The target is a C-type lysozyme inhibitor domain-containing protein from Vibrionaceae.

Target sequence: MKRLLGVTMSASLLAACASPLPHQYACEDGQVFGAMVMSDYALIHVNDAEYELPRIRSASGAQYELEDGSVGLYTKGDDAMLVVGDLSFRECTLSR

Starting minibinder sequence: GILIVNLGGSRFIVDLKDAKERENKAFLSQTFSVIFDGKPHDLVIDYSKEPGEPPSIKLFDKNDNVVKSSDEDYSIERINQ

Computed backbone of the complex, before any changes:
Amino acid sequence: MKRLLGVTMSASLLAACASPLPHQYACEDGQVFGAMVMSDYALIHVNDAEYELPRIRSASGAQYELEDGSVGLYTKGDDAMLVVGDLSFRECTLSR
Amino acid sequence: GILIVNLGGSRFIVDLKDAKERENKAFLSQTFSVIFDGKPHDLVIDYSKEPGEPPSIKLFDKNDNVVKSSDEDYSIERINQ
């Protein structure tokens, strides 16, 4: 019966119970955020909020930003920076 | 001032006063309207705010397709006149 405890730990790994977004970035100071980065937009899950960021034309990496600039994701390879209002998530690296 | 931009064997001479600028916490971006192959293009230069990071350059056609990039040989020279 409780042989399922190891499975229960694994069952908590079910995608339905984890972050709604497939990727995670790990940043300075232990900060993290979830993301799904597409060619023409990005989805961000951070601090129980979600954002849909359209892609903007850029010469450096892939950049995603709300029109008013209040939320932005700036990626280059596996590295990123996320800005949410006055908060900056710096030195972020894609996990997994 | 004047920028002379060499990008992938092509030379663009642009005036810094004509730059359309966009700035965020990661980049200062400058866009210049230029003629390439007889057609209007946008020359975009992204200056990173990370110290020691070189700028990135792309040339876009009117449909935002990348025609040239700083992955090739490039140089930027400023002339203050």

All the structures and outcomes here come from computation, and none has been measured.

## Trial 1: K25V

The starting design is our first incumbent, the best design so far. In one of its loops, K25 rests against the target's V83. What does K25V do by offering that valine another valine?

The variant ranks far lower, and the prediction cannot place it on the target with any confidence. There are therefore no new contacts to explain the loss, and K25 stays.

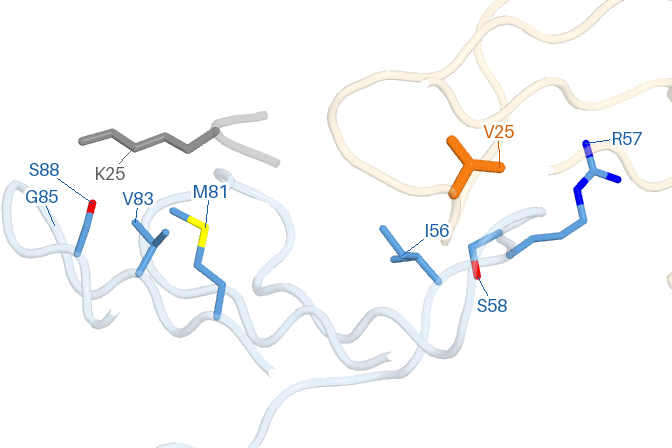
K25V, with the variant laid onto the earlier design's pose: the old side chain is gray, the new one orange, and target residues including M81, V83 and G85 are blue. Dashes in these pictures mark polar contacts in a single prediction; some don't hold up in repeat predictions, and the text doesn't count them.

## Trial 2: R22Y

On the binder's third strand, R22 lies against the target's I56. Would the aromatic ring of R22Y serve better there?

Predicted affinity is about the same. Y22 leaves I56 to touch and hydrogen bond with the target's E65, while the binder's E53 loses its salt bridge to the target's K76. The gains and losses may simply cancel. The incumbent keeps R22.

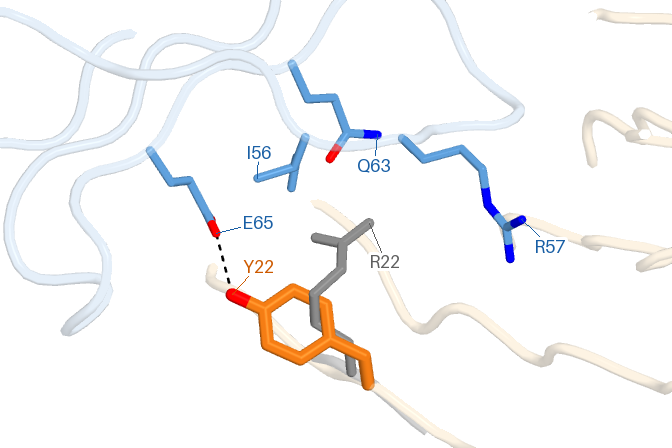
R22Y beside the target's I56, R57, Q63 and E65.

## Trial 3: S56D

The binder's S56, on strand six, sits against A59 and S60 in a target loop. What happens when S56D puts a negative charge here?

Predicted affinity increases, and the variant becomes the incumbent. D56 keeps both contacts, adds a hydrogen bond to S60 and forms a salt bridge with the target's K76, which gives up its bridge to the binder's E53. Aspartate probably suits the site because it is short enough to fit against the loop while pairing with the lysine.

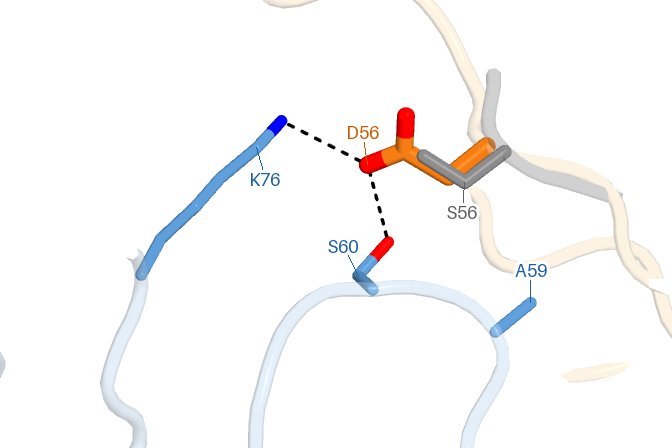
S56D with the target's A59, S60 and K76.

## Trial 4: R22A/D64L

The binder's R22 touches the target's I56, and its loop residue D64 lies along the target's R57 in a salt bridge. How does the design fare when R22A/D64L makes both positions nonpolar?

It comes out behind in the prediction, so neither edit is kept. A22 has no lasting contact with the target, and L64 only grazes R57. The binder's N24 also shifts its hydrogen bond from the target's E65 to Q63, while the binder's D46 loses its bond to Q63. The missing salt bridge is a plausible cause, but this trial cannot separate the two edits.

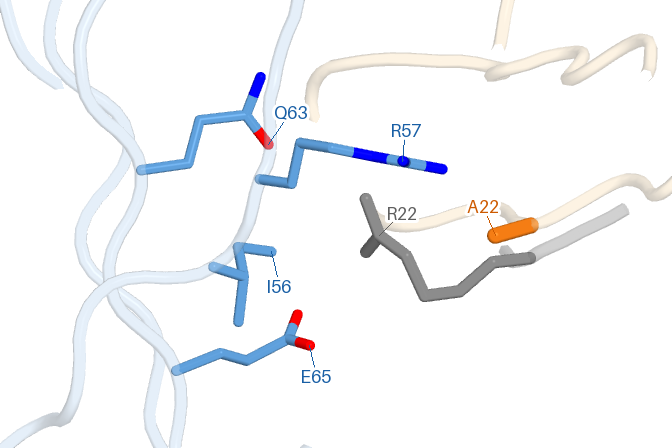
R22A, one edit of the pair, near the target's I56, R57, Q63 and E65.

## Trial 5: K58Y

On binder strand six, K58 leans on the target's A59. Does K58Y give that small methyl group a more suitable partner?

The variant is a poorer predicted binder, and K58 remains. Y58 touches A59 just as the lysine does, so the contacts do not account for the difference.

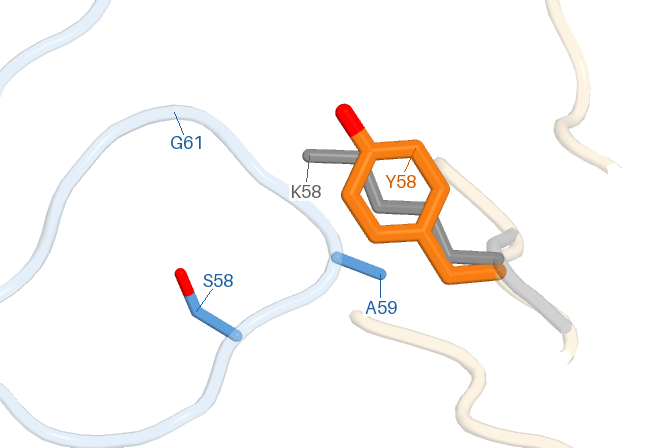
K58Y beside the target's S58, A59 and G61.

## Trial 6: N24F

The binder's N24, on strand three, hydrogen bonds to the target's E65 and rests against its Y74. What follows if N24F trades the amide for a ring next to that tyrosine?

The edit is computed to be strongly unfavorable and is dropped. No reliable bound arrangement emerges, so any reason is tentative. Phenylalanine cannot make the amide's hydrogen bond, and it may also be too large for the space.

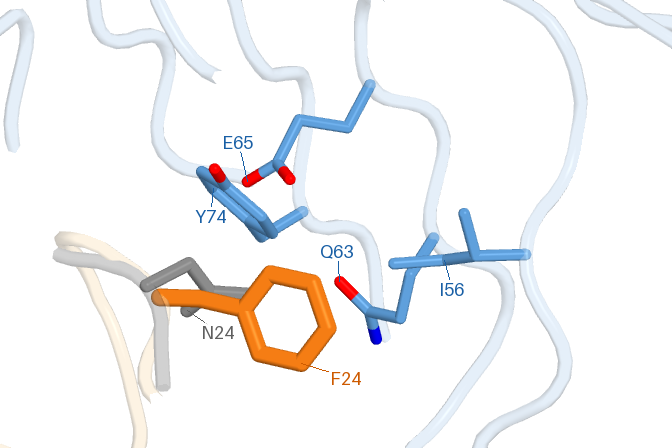
N24F with the target's I56, Q63, E65 and Y74.

## Trial 7: E53Q

In the incumbent, the loop residue E53 only brushes the target's K76. Does it matter if E53Q removes its charge?

The ranking hardly moves. Q53 makes no steady contact with the target. With the binder's D56 already paired to K76, a second acid probably contributes little in this design. E53 stays.

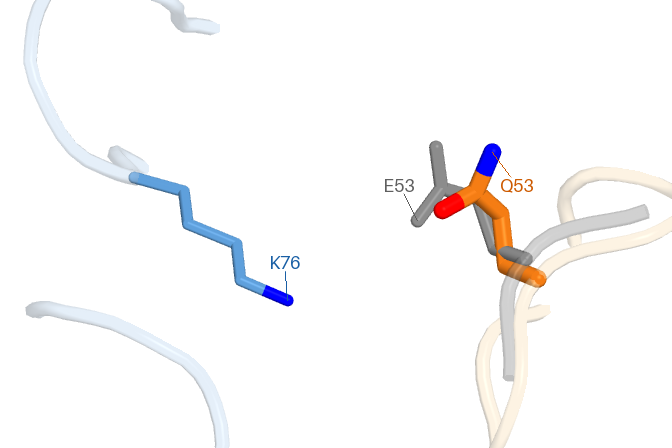
E53Q and the target's K76.

## Trial 8: A26S

The binder's A26 sits in a loop against the target's Y74. What does A26S change by adding a single hydroxyl?

Predicted affinity decreases, and the alanine is retained. S26 still touches Y74, but the binder's D46 loses its hydrogen bond to the target's Q63. A plain methyl may suit the aromatic surface better than a hydroxyl, which gives up water without gaining a hydrogen bond to the target.

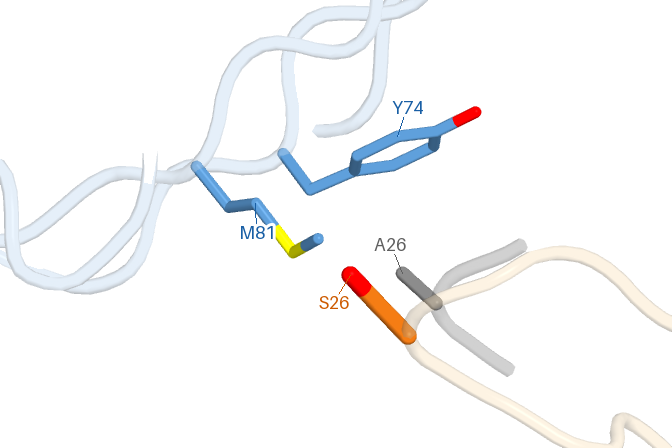
A26S near the target's Y74 and M81.

## Trial 9: K58L

Return to the binder's K58 and its contact with the target's A59. How will the branched, uncharged side chain of K58L compare?

The two designs come out about level in the prediction. L58 keeps the contact with A59, although the binder's D64 no longer lies closely against the target's R57. The positive charge at position 58 appears dispensable, but with no clear gain the incumbent stands.

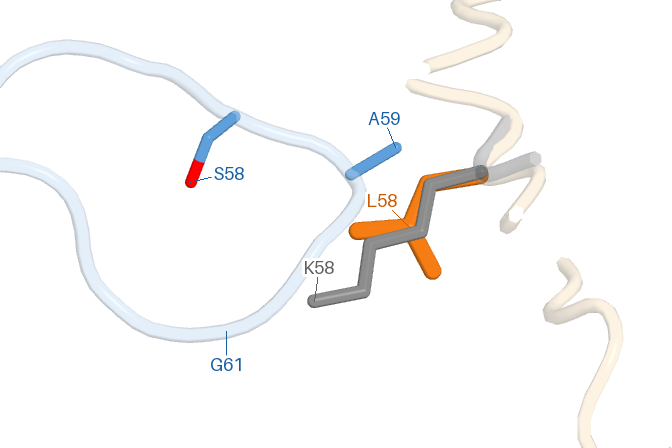
K58L beside the target's S58, A59 and G61.

## Trial 10: D56H

The binder's D56 touches the target's A59 and S60, hydrogen bonds to S60 and forms a salt bridge with K76. Can the histidine of D56H do the same work?

The variant ranks lower. H56 still lies against A59 and S60, but the bond to S60 is gone and a hydrogen bond to K76 replaces the salt bridge. Both serine and histidine trail aspartate here, which suggests that the carboxylate matters beyond merely filling the space. D56 is kept.

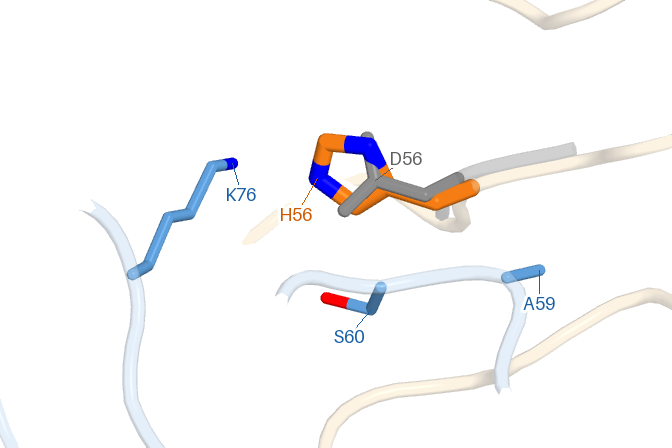
D56H with the target's A59, S60 and K76.

## Trial 11: D46Q

On binder strand five, D46 nestles against the target's A59 and S60, hydrogen bonding to the backbone of both and also to Q63. What should we expect from D46Q, which is longer and neutral but still polar?

Predicted affinity decreases sharply, and D46 stays. Q46 holds on to A59 and Q63 but loses S60 altogether. The binder's F27 also comes off S60, and its D64 loses close contact with the target's R57. A new bond from the binder's K58 to the A59 backbone does not make up the difference. The short carboxylate seems to have the geometry for engaging two neighboring backbone groups at once.

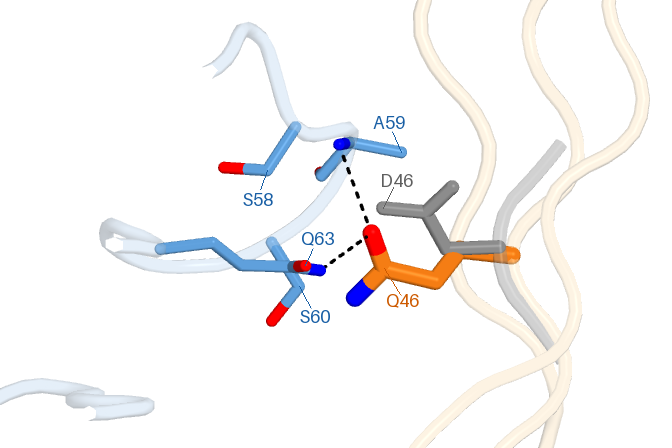
D46Q among the target's S58, A59, S60 and Q63.

## Trial 12: D46A

Take the same binder residue, with its bonds to the target's A59, S60 and Q63. What if D46A shortens the side chain instead?

The result is a much poorer predicted binder, and it is set aside. A46 makes none of those hydrogen bonds and scarcely reaches A59 and S60, while the binder's D56 loses its contact with A59. Since both a longer and a shorter replacement cost so much, D46 probably anchors this target loop.

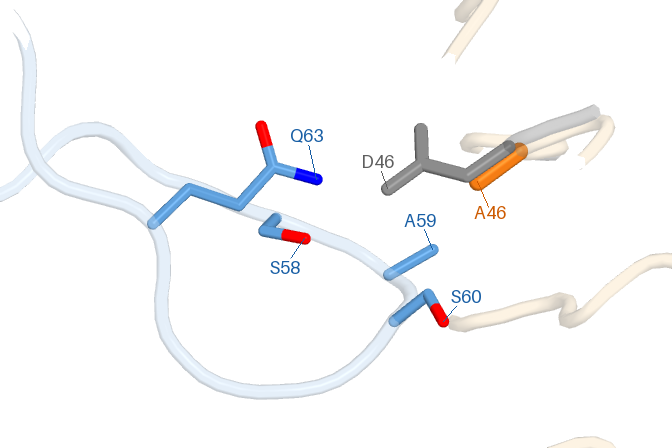
D46A among the target's S58, A59, S60 and Q63.

## Trial 13: N24T

The binder's N24 still bonds to the target's E65 and touches Y74. Is another small polar residue, as in N24T, an equal substitute?

The edit is computed to be unfavorable, so N24 remains. T24 keeps the contact with Y74 but makes no hydrogen bond to E65. Taken with N24F, this suggests that the position needs modest size together with a polar group that reaches the target.

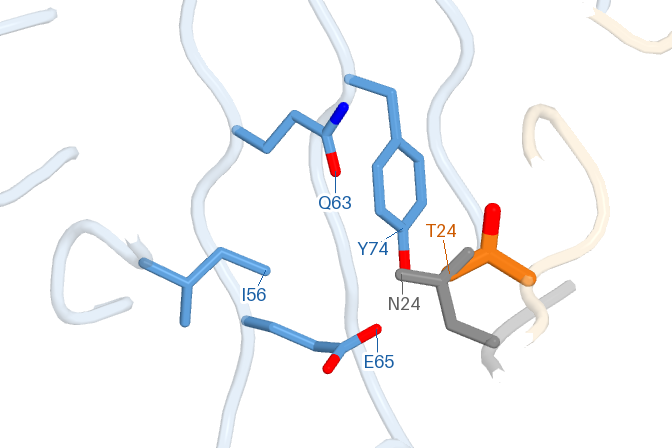
N24T with the target's I56, Q63, E65 and Y74.

## Trial 14: K25P/V44M

In the incumbent, K25 touches the target's V83 and hydrogen bonds to the backbone of its G85. The binder's V44, on strand five, touches the target's A59. What does K25P/V44M do, with a rigid ring in the loop and a longer, flexible side chain on the strand?

The pair comes out ahead in the prediction, and both edits pass into the new incumbent. P25 gives up the G85 bond but lies against the target's Y74, M81 and V83, while M44 stretches along its R57, S58 and A59. The binder's N24 switches its hydrogen bond from the target's E65 to Q63, and the binder's E53 regains its salt bridge to K76. Broader packing at either site could explain the gain, so neither edit can take the credit alone.

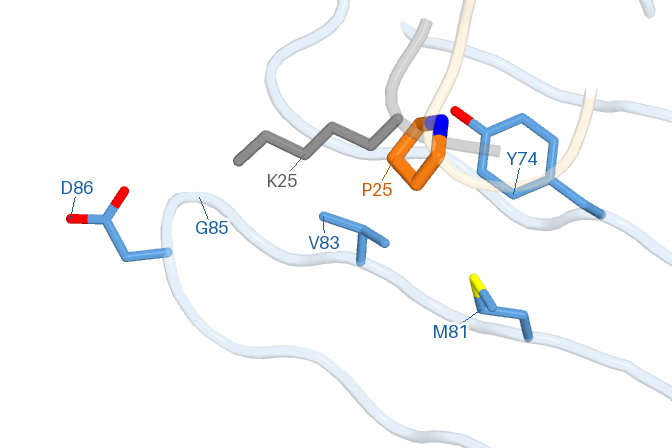
K25P, one edit of the pair, with target residues including Y74, M81, V83 and G85.

## Trial 15: P25I

The binder's P25 now meets a largely nonpolar patch formed by the target's Y74, M81 and V83. Does it have to be proline, or will P25I do?

The variant ranks about the same, and P25 is kept. I25 covers the same three residues and also reaches the target's R90, so proline's ring does not seem essential. Yet nonpolar character cannot be the whole story, since valine here ranks far lower in the starting design. The surrounding binder sequence differs, and the contacts leave that contrast unexplained.

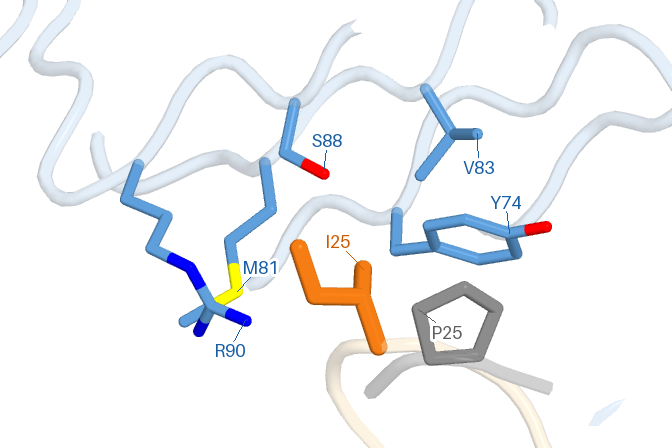
P25I near the target's Y74, M81, V83, S88 and R90.

## Trial 16: N6E

On the binder's first strand, N6 has no persistent contact with the target. Can the charge added by N6E be felt from there?

Predicted affinity is essentially unchanged. E6 makes no steady contact either, and the position is probably too far from the interface to matter. The edit is not carried forward.

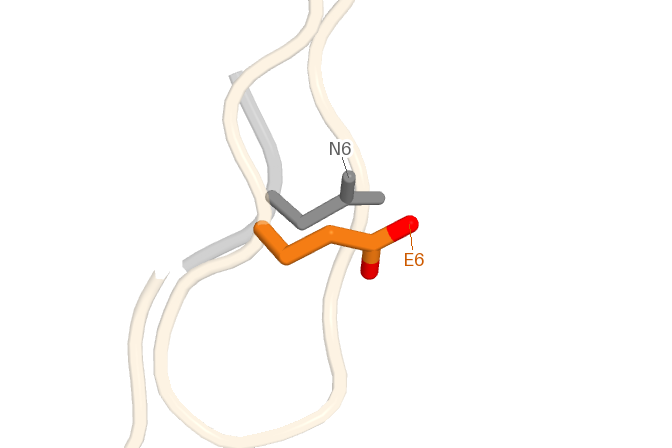
N6E, with no target residue close enough to be drawn.

## Trial 17: F60Q

The ring of F60, on binder strand six, lies against the target's R57. Would that arginine prefer the polar partner supplied by F60Q?

The variant comes out behind in the prediction, and F60 stays. Q60 does hydrogen bond to R57, but the packing is lost, and the binder's M44 no longer touches the target's A59. An aromatic face against arginine is likely worth more here than a hydrogen bond that water could also provide.

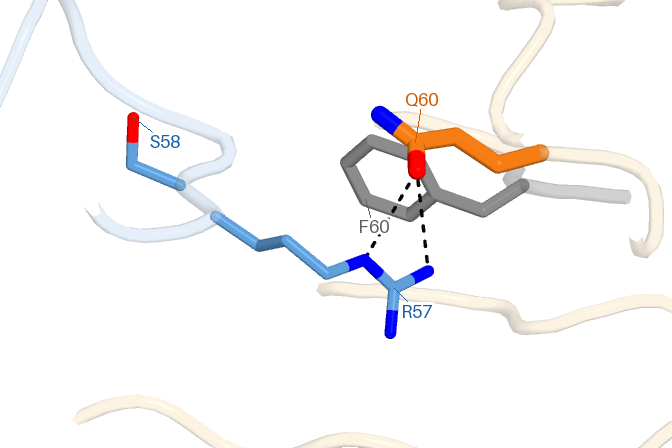
F60Q beside the target's R57 and S58.

## Trial 18: F27Y

On binder strand four, F27 rests on the target's S60 and Q63. What comes of giving its ring a hydroxyl with F27Y?

The variant is a better predicted binder and takes over as the incumbent. Y27 touches the same two residues and shows no new hydrogen bond, so the contacts offer no direct explanation. A more polar ring edge may simply sit more comfortably among these polar neighbors.

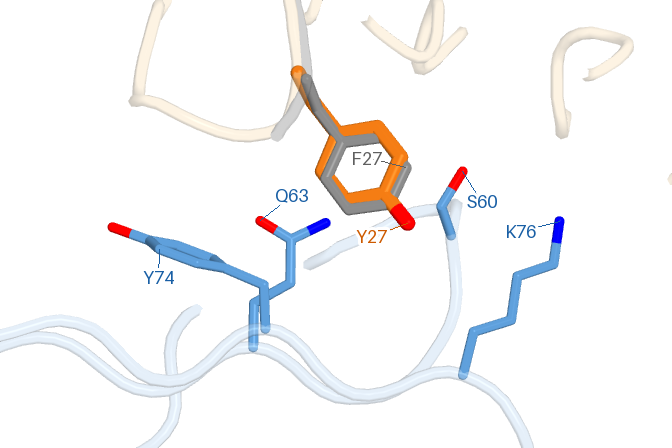
F27Y with the target's S60, Q63, Y74 and K76.

## Trial 19: K58Y

The binder's K58 still touches the target's A59, but the incumbent has acquired P25, Y27 and M44 since trial 5. How does K58Y fare in this setting?

This time the edit is computed to be roughly neutral, and K58 is retained. Y58 contacts the target's S58 as well as A59. That extra contact may offset whatever tyrosine costs in trial 5, so an edit's effect can depend on the design around it.

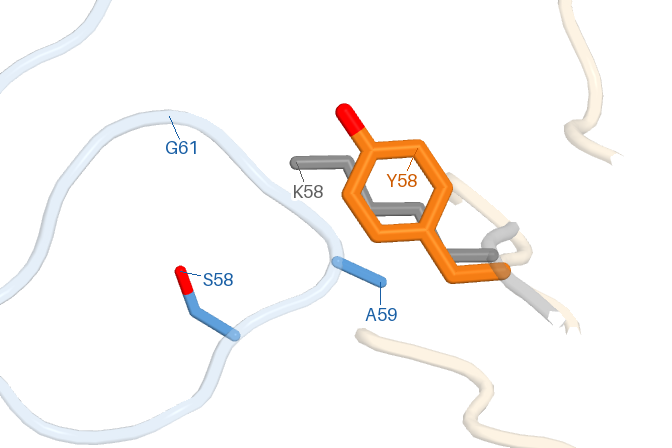
K58Y in this later design, beside the target's S58, A59 and G61.

## What the target asks of a binder

The best design overall is the incumbent from trial 18, which carries K25P/F27Y/V44M/S56D. It ranks far higher than the starting design, and its interface is predicted with confidence.

Final sequence: GILIVNLGGSRFIVDLKDAKERENPAYLSQTFSVIFDGKPHDLMIDYSKEPGEPPDIKLFDKNDNVVKSSDEDYSIERINQ

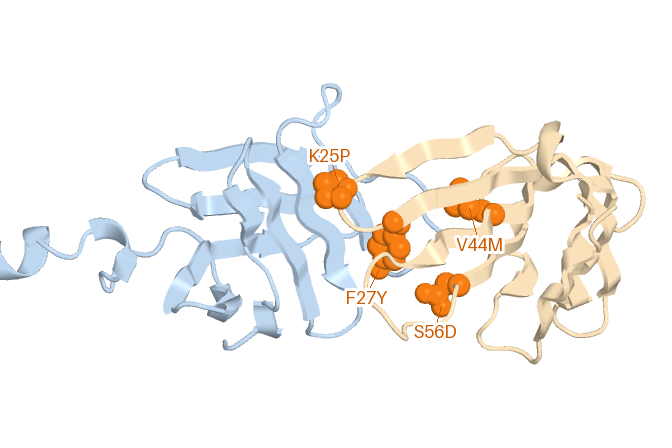
The whole final complex, with the target pale blue, the binder pale orange and the side chains that differ from the start as orange spheres.

The predictions favor a binder that holds the target's A59 and S60 with two short acids. The binder's D46 bonds to their backbone and to the target's Q63, while its D56 bonds to S60 and pairs with the target's K76. Nearby, tyrosine is preferred to phenylalanine at binder position 27. Around the target's R57, the favored design places an aromatic ring at binder position 60 and acids at 42 and 64, although D42 is never varied and D64 is changed only as part of a pair.

Against the target's Y74 and V83, the predictions favor asparagine at binder position 24, alanine at 26, and proline or isoleucine at 25. Those last two are seen only alongside the binder's M44, which spreads along target residues 57 to 59. Binder positions 6, 22 and 53 tolerate the single edits tried, and 58 accepts leucine, though its response to tyrosine varies with the design.

The changes most to be avoided, judging by predicted affinity, are replacing the binder's D46, putting a bulky ring at 24 and, at least in the starting design, putting valine at 25. Giving up the acid at 56, the ring at 60 or the hydrogen bond at 24 also carries a predicted cost, as does adding a hydroxyl at 26.